Target sequence, a helix-turn-helix domain-containing protein from the Terrabacteria group: MADELEAAFGQVVRQLRESKGMSQEELSFACGRHRTYISLIERGKNSPSMRTLWMLADALGVRPDELVRVTVDRLGG

Starting binder sequence, a nanobody (VHH): QVQLVESGGGLVQAGGSLRLSCAASGYTSSIIRMGWFRQAPGKEREGVAAMNKLGNRILYADSVKGRFTISRDKGKNTVYLQMDSLKPEDTATYYCAALERLGYGSAKIHWGQGTQVTVSS

Computed backbone of the complex, before any changes:
């Protein structure tokens, strides 16, 4: 369950980032995080905090609830 | 409008040093982070160094840590990149970047025109 959650969330973040033409380097700059942190999130290796969720949503120009909603959809909910 | 002007690029031998400057002008009150990226021919643009407006949160790419230092002028929106112990692998076009945020979800990255750094062996 938890591994599926992080994987789904990471895929959503990656797809949204790519749809906006952003590199991982650009997203990390926008979040104020090291590129490695963004890479780990996208590969489902880190469980994001609420602060991380808000930071990613802000950098990607979407609402945090939208990130959660699309993640739920990817999990089949 | 935010405008970024880089300077300080050039040709230098391996082991040498260069100092890049980037001055931000225009509506700069909403800039929250500035930094440097670089792009070598045939490669993706990569982040090199970044710092927040206060200067107390600084990040470096692993490949430059210990050799490059980002700094800023107090009271101005000018950031510097001191590049020491330069290697041929550091050859690239270096771009200044500024993150502007006017409100939630409005993050925008402004880019300079770039300055060439060439490190000969």
């Amino acid at each position: 369950m938890a591994d599926e959650l992080e994987a789904a969330f990471g895929q959503v973040v990656r797809q949204l980032r790519e749809s906006k033409g952003m590199s991982q380097e650009e997203l990390s700059f926008a979040c104020g995080r090291h590129r490695t942190y963004i890479s780990l999130i996208e590969r489902g290796k880190n469980s994001p905090s609420m602060r991380t969720l808000w930071m990613l949503a802000d950098a990607l120009g979407v609402r945090p609830d939208e990130l959660v909603r699309v993640t739920v959809d990817r999990l089949g909910g | 409008q935010v405008q970024l002007v880089e300077s300080g690029g050039g040709l230098v031998q391996a082991g040498g040093s260069l100092r890049l400057s980037c001055a931000a002008s225009g509506y700069t009150s909403s800039i929250i982070r500035m930094g440097w990226f670089r792009q070598a021919p045939g490669k993706e643009r990569e982040g090199v160094a970044a710092m927040n407006k206060l200067g107390n949160r600084i990040l470096y790419a692993d490949s430059v840590k210990g050799r490059f230092t980002i700094s800023r002028d107090k009271g101005k929106n000018t950031v510097y990149l001191q590049m020491d112990s330069l290697k041929p692998e550091d050859t690239a076009t270096y771009y200044c970047a500024a993150l502007e945020r006017l409100g939630y979800g409005s993050a925008k990255i402004h880019w300079g025109q770039g300055t060439q750094v060439t490190v000969s062996s």

Residues are numbered sequentially along each chain, not by an antibody scheme. The site has two parts. One is the target helix bearing Glu25, Glu26, Phe29 and Ala30, with the following loop from Gly32 to His34. Here binder Arg33, Phe37, Ala50, Ala97, Leu99 and Ile109 surround target Phe29. The other comprises target Trp54, Asp58 and Pro64, which meet the binder's CDR3 loop. All structures and changes in binding are computational predictions, not experimental observations. Each trial starts from, and is compared with, the best design so far, called the template.

Trial 1 changes three CDR3 residues: alanine 98 to valine, glycine 105 to glutamate and serine 106 to methionine. Ala98 grazes target Phe29, the Gly105 backbone hydrogen-bonds to target Asp58, and Ser106 brushes that aspartate. The variant is expected to be a weaker binder and is dropped. Val98 still only grazes Phe29, and Met106 makes no lasting contact. Glu105 lies along target Gly61, Val62 and Arg63 and bonds to the Arg63 backbone, but the bond to Asp58 is gone, and binder Tyr104 leaves target Trp54. These losses may outweigh the gains, although no single substitution can be blamed.

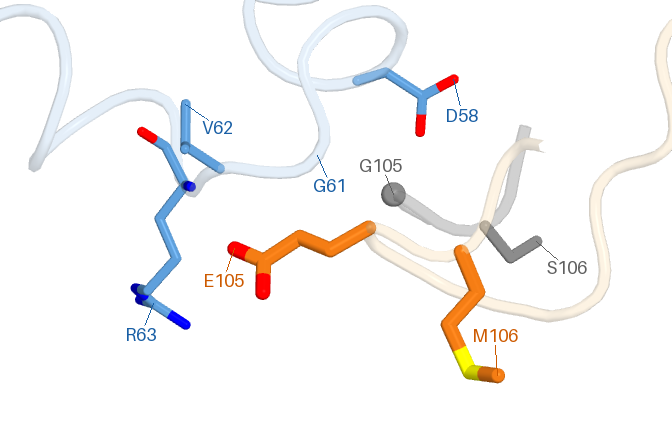
Glycine 105 to glutamate and serine 106 to methionine near target Asp58 and Arg63, with old side chains gray, new ones orange and target residues blue. These views use one predicted model apiece and draw its polar contacts as dashes; the discussion ignores those that don't recur across predictions.

Trial 2 changes only glycine 105 to phenylalanine, at the position whose backbone bonds to target Asp58. A stronger binder is expected, and it becomes the template. Phe105 keeps the bond and lies against target Trp54, Ala57, Asp58, Val62, Arg63 and Pro64, while binder Tyr104 gives up Trp54 and Pro64. The new ring probably covers the nonpolar parts of this patch better than its neighbor does in the starting design.

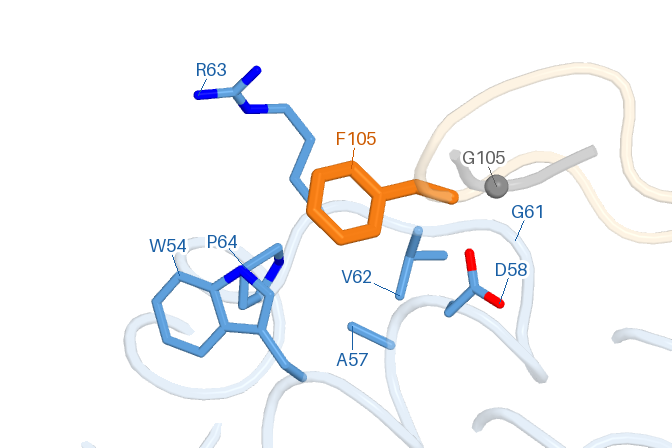
Glycine 105 to phenylalanine, with target Trp54, Ala57, Asp58 and Gly61 through Pro64.

Trial 3 changes leucine 99 to asparagine in CDR3, where the leucine rests against target Phe29 and Ala30. This design is expected to be a weaker binder and is set aside. Asn99 reaches the same residues, so the likely difference is chemical: a polar amide is costly to withdraw from water and is a poor partner for a phenyl ring and a methyl group.

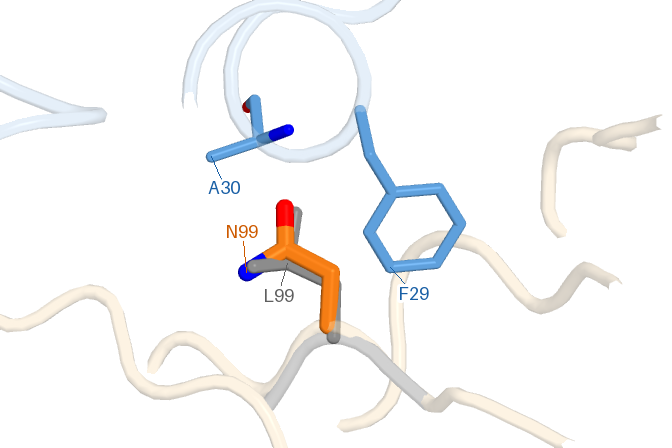
Leucine 99 to asparagine, beside target Phe29 and Ala30.

Trial 4 changes arginine 57 to glutamine in CDR2. The arginine sits near another positive charge, target Arg33. Predicted binding is essentially unchanged, and the template stays. Gln57 removes the pairing of like charges but forms no stable contact, which suggests that the repulsion costs little.

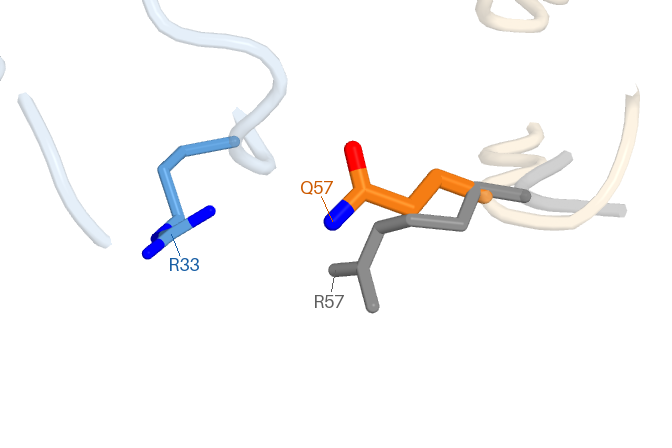
Arginine 57 to glutamine, with target Arg33.

In trial 5 the substitution is alanine 107 to glutamine, at a CDR3 position in marginal contact with target Asp58. The result is expected to be a stronger binder and is carried forward. Gln107 lightly brushes target Ala30, Asp58 and Ala59, and binder Phe105 now also reaches target Gly61. The longer side chain may help seat the loop, but such light contacts do not fully explain the gain.

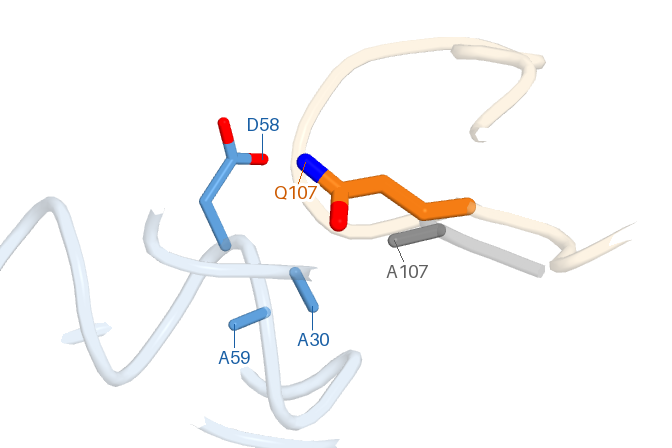
Alanine 107 to glutamine, with target Ala30, Asp58 and Ala59.

Trial 6 changes the binder's arginine 33 to leucine in CDR1. This arginine hydrogen-bonds to the backbone of target Phe29 and Ala30 and lies against Phe29 and Gly32. A much weaker binder is expected, so the arginine stays. Leu33 retains only the contact with Phe29. Backbone carbonyls at the end of a helix are free to accept hydrogen bonds, and leucine's inability to donate them from its side chain probably accounts for much of the loss.

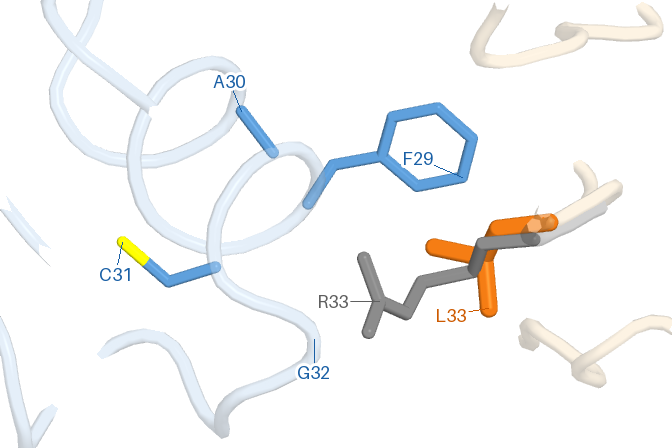
Binder arginine 33 to leucine, with target Phe29 through Gly32.

Trial 7 changes serine 106 to arginine, where the serine just reaches target Asp58. The variant is expected to bind about as well as the template and is not adopted. Arg106 remains at the fringe of Asp58, although binder Gln107 settles against that residue. No salt bridge forms, which may be why the added positive charge brings no benefit.

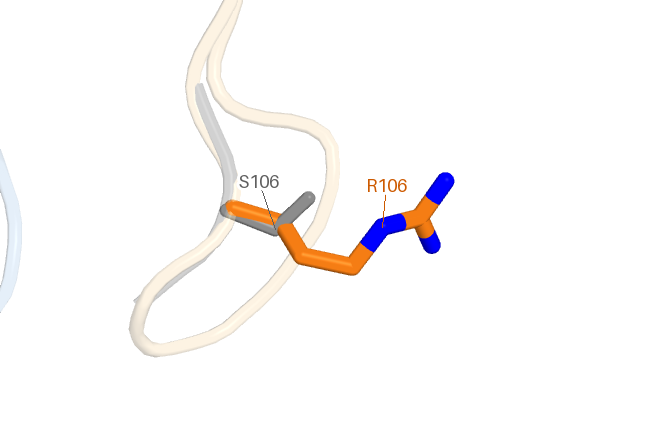
Serine 106 to arginine, with no target residue near enough to be drawn.

Trial 8 changes arginine 101 to phenylalanine in CDR3. Arg101 forms a salt bridge with target Asp58. This variant is expected to be a much weaker binder and is discarded. Phe101 finds no lasting partner, binder Phe105 loses target Gly61, and binder Arg57 approaches target Arg33. Closer contact between binder Gln107 and Asp58 does not compensate. The missing salt bridge is the likeliest cause.

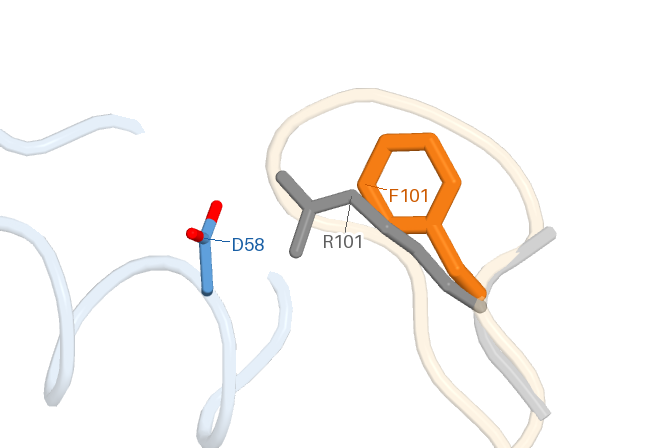
Arginine 101 to phenylalanine, with target Asp58.

Trial 9 combines three binder substitutions: arginine 33 to serine, glycine 35 to phenylalanine and leucine 99 to phenylalanine. Arg33 bonds to the backbone of target Phe29 and Ala30, Leu99 rests on both residues, and Gly35 grazes Phe29. The combination is expected to be a much weaker binder, and the template stands. The variant cannot be placed reliably on the target, so its contacts are unknown. Lost hydrogen bonds and crowding around Phe29 by two added rings are both plausible, but cannot be separated here.

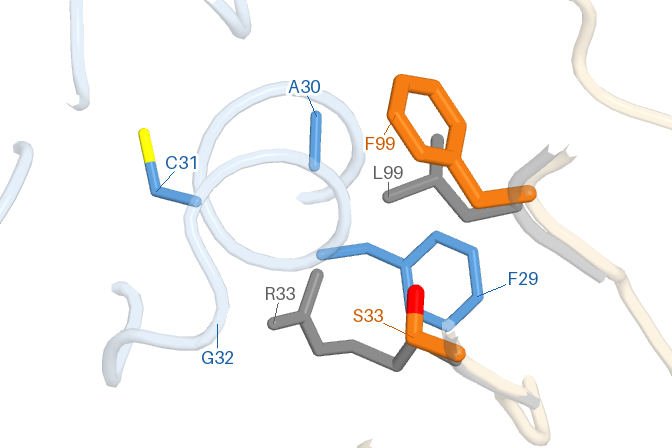
Leucine 99 to phenylalanine and arginine 33 to serine, overlaid on the template's pose, with target Phe29 through Gly32.

Trial 10 changes phenylalanine 105 to arginine. The ring spans target Trp54, Ala57, Asp58 and Gly61 through Pro64, and the backbone bonds to Asp58. The expectation is a weaker binder, and Phe105 is retained. Arg105 touches only Gly61, Val62 and Arg63, bonding to the Val62 backbone instead of Asp58. It also brings a positive charge near Arg63, as binder Arg57 now does near target Arg33. Reduced coverage of the patch probably contributes, perhaps along with repulsion.

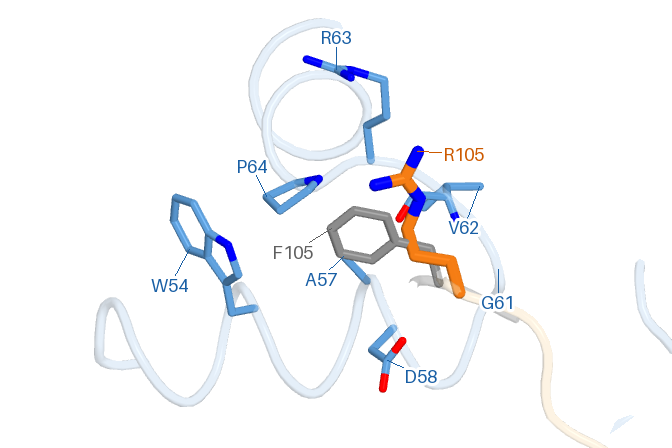
Phenylalanine 105 to arginine, with target Trp54, Asp58, Val62, Arg63 and Pro64.

Trial 11 changes glycine 35 to tyrosine in CDR1, at the edge of contact with target Phe29. The design is expected to be a much weaker binder and is not kept. No reliable bound arrangement emerges. As in trial 9, a large ring replaces this glycine, and the single substitution suggests that the lack of a side chain leaves room for Phe29.

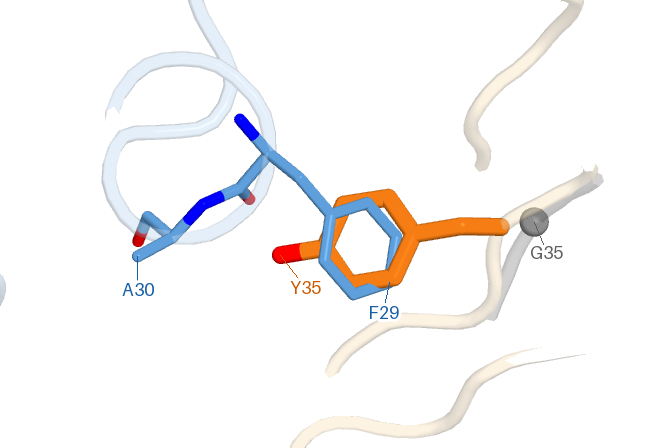
Glycine 35 to tyrosine, overlaid on the template's pose, with target Phe29 and Ala30.

Trial 12 changes binder arginine 33 to asparagine, leucine 102 to arginine and glutamine 107 to alanine. Arg33 bonds to the target backbone at Phe29 and Ala30, Leu102 has no regular partner, and Gln107 brushes target Ala30, Asp58 and Ala59. Together they are expected to give a much weaker binder, and none is kept. Asn33 touches Phe29 without the hydrogen bonds, Arg102 stays unengaged, and Ala107 rests on Ala59. Binder Arg57 bonds to the backbone of target Gly32 while nearing target Arg33, and binder Arg101 presses against Asp58. Given trial 6, losing the binder's Arg33 is probably a major cause.

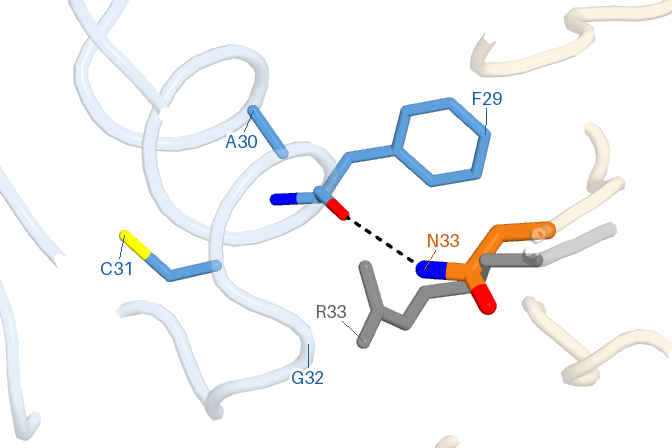
Binder arginine 33 to asparagine, with target Phe29 through Gly32.

Trial 13 changes methionine 34 to tyrosine, at a CDR1 position that only skims target Phe29. No appreciable change in binding is expected, and the template remains. Tyr34 makes the same slight contact, while binder Arg57 moves near target Arg33. Unlike its two neighbors, this side chain probably points away from the target.

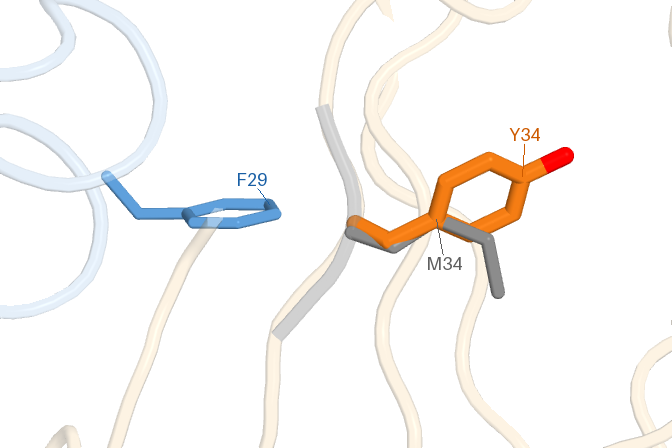
Methionine 34 to tyrosine, with target Phe29.

Trial 14 changes tyrosine 104 to proline, phenylalanine 105 to arginine and glutamine 107 to leucine. Tyr104 and Gln107 make only light contacts, both including target Asp58, whereas Phe105 covers the patch between target Trp54 and Pro64. The variant is expected to be a comparable binder and does not replace the template. Pro104 grazes Asp58, and Leu107 sits against target Ala59. Arg105 contacts Asp58 and target Gly61 through Arg63, and both like-charge pairings of trial 10 recur. This time, however, its backbone bond to Asp58 survives. That bond, the leucine contact or a loop stiffened by proline may offset the missing ring.

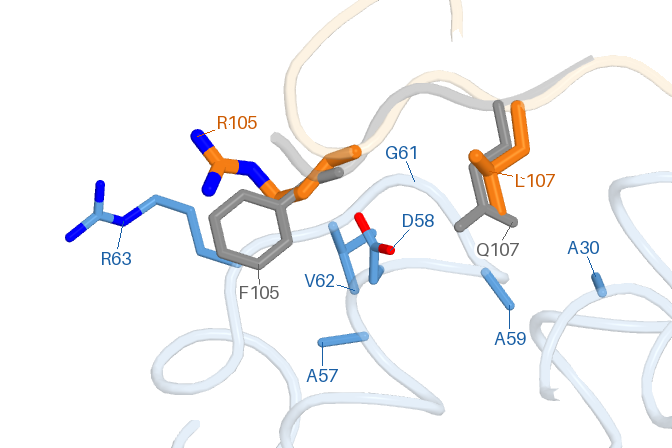
Phenylalanine 105 to arginine and glutamine 107 to leucine, with target Asp58, Ala59 and Gly61 through Arg63.

Trial 15 changes alanine 50 to methionine and arginine 57 to glutamate in CDR2, and serine 106 to histidine in CDR3. Ala50 contacts target Phe29, Arg57 has no consistent partner in the template, and Ser106 skims target Asp58. This design is expected to be a stronger binder, and all three substitutions enter the template. Met50 reaches both Phe29 and target Gly32, which binder Leu59 relinquishes. Glu57 makes no lasting contact, and His106 only skims Asp58. Fuller packing by methionine and a more compatible charge near target Arg33 could each help, but neither is tested alone.

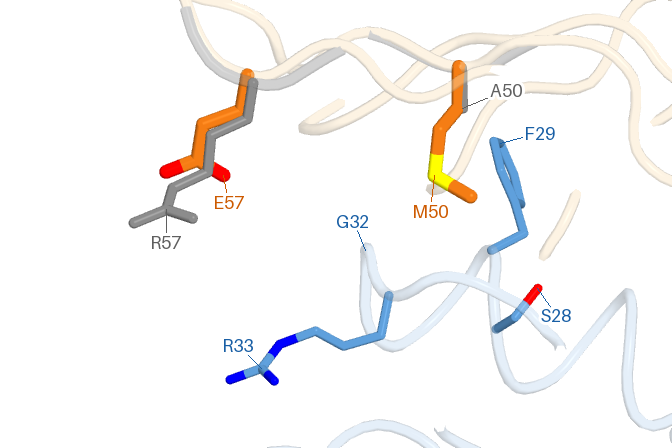
Alanine 50 to methionine and arginine 57 to glutamate, with target Ser28, Phe29, Gly32 and Arg33.

Trial 16 changes isoleucine 109 to glutamine in CDR3, where the isoleucine lies against target Glu26 and Phe29. A weaker binder is expected, so Ile109 stays. Gln109 keeps contact with Phe29 and bonds to the Glu26 backbone, and binder Glu46 is no longer near the like charge of target Glu25. These apparent gains seem not to repay the loss of a branched hydrophobic side chain beside Phe29.

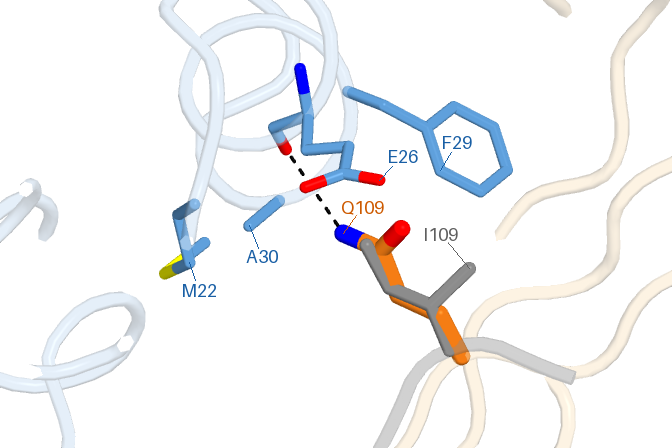
Isoleucine 109 to glutamine, with target Met22, Glu26, Phe29 and Ala30.

Trial 17 changes binder leucine 54 to glycine, phenylalanine 105 to glycine and glutamine 107 to alanine. Leu54, in CDR2, has no stable contact, Phe105 covers the patch beside target Trp54, and Gln107 now rests against target Asp58. The variant is expected to be a weaker binder and is dropped. Gly54 remains unengaged, Gly105 keeps only the backbone bond to Asp58, and Ala107 scarcely reaches that residue. Reversing the substitutions of trials 2 and 5 probably explains the decline.

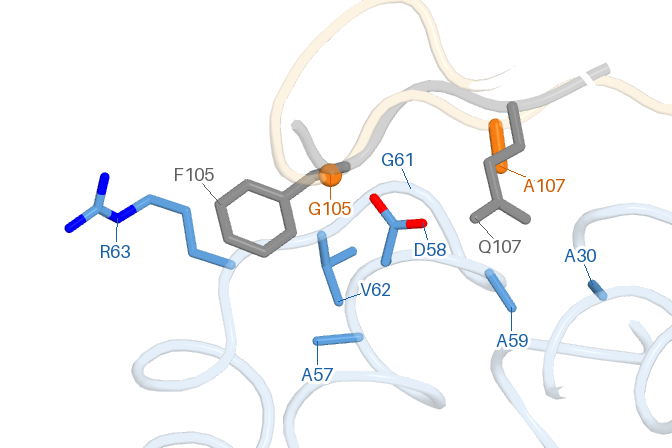
Phenylalanine 105 to glycine and glutamine 107 to alanine, with target Ala57, Asp58, Ala59 and Gly61 through Arg63.

Trial 18 changes leucine 99 to methionine, glycine 103 to threonine and phenylalanine 105 to methionine. Leu99 touches target Phe29 and Ala30, Gly103 grazes target Asp58, and Phe105 bridges target Trp54 and Pro64. The outcome is expected to be a weaker binder, leaving the template in place. Met99 and Thr103 preserve the earlier contacts. Met105 keeps the backbone bond and touches target Gly61 through Arg63, but loses Trp54, Ala57 and Pro64. Binder Tyr104 moves against Trp54 and Asp58 and bonds to the Trp54 backbone. A flexible chain may cover this patch less well than a ring, although the other substitutions could contribute.

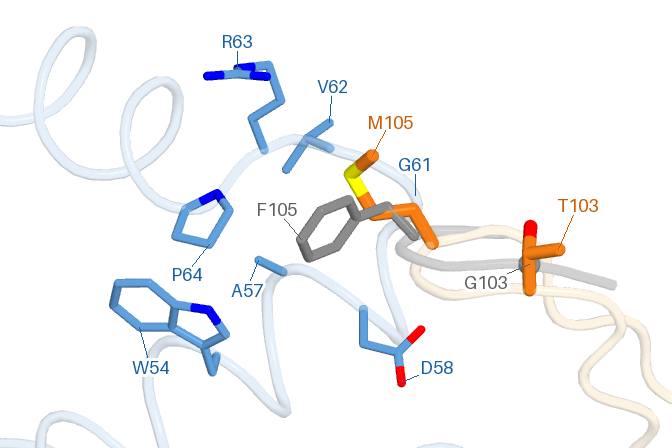
Phenylalanine 105 to methionine and glycine 103 to threonine, with target Trp54, Ala57, Asp58 and Gly61 through Pro64.

The best design overall comes from trial 15 and differs from the start by Met50, Glu57, Phe105, His106 and Gln107. It is expected to be a much stronger binder than the starting nanobody, and its interface is predicted with confidence.

Final binder sequence: QVQLVESGGGLVQAGGSLRLSCAASGYTSSIIRMGWFRQAPGKEREGVAMMNKLGNEILYADSVKGRFTISRDKGKNTVYLQMDSLKPEDTATYYCAALERLGYFHQKIHWGQGTQVTVSS

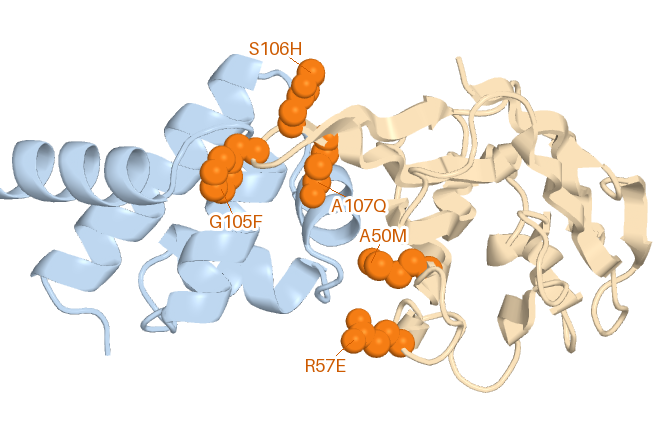
The whole final complex, with the target pale blue, the binder pale orange and side chains that differ from the start as orange spheres.

The predictions favor a binder that encloses target Phe29 in a hydrophobic pocket, with Leu99 and Ile109 as walls and Gly35 leaving room. Binder Phe37, Met50 and Ala97 also line it, though none is tested alone. Two binder arginines appear to anchor the interface: Arg33 bonds to the target backbone at Phe29 and Ala30, and Arg101 pairs with target Asp58. At binder position 105, phenylalanine is the favored cover for the patch between target Trp54 and Pro64, with its backbone bonded to Asp58 and Gln107 alongside. The single substitutions tried at binder positions 34, 57 and 106 matter little. The predictions disfavor replacing either anchoring arginine, placing a large ring at position 35, or putting polar amides at positions 99 and 109, even when one adds a hydrogen bond.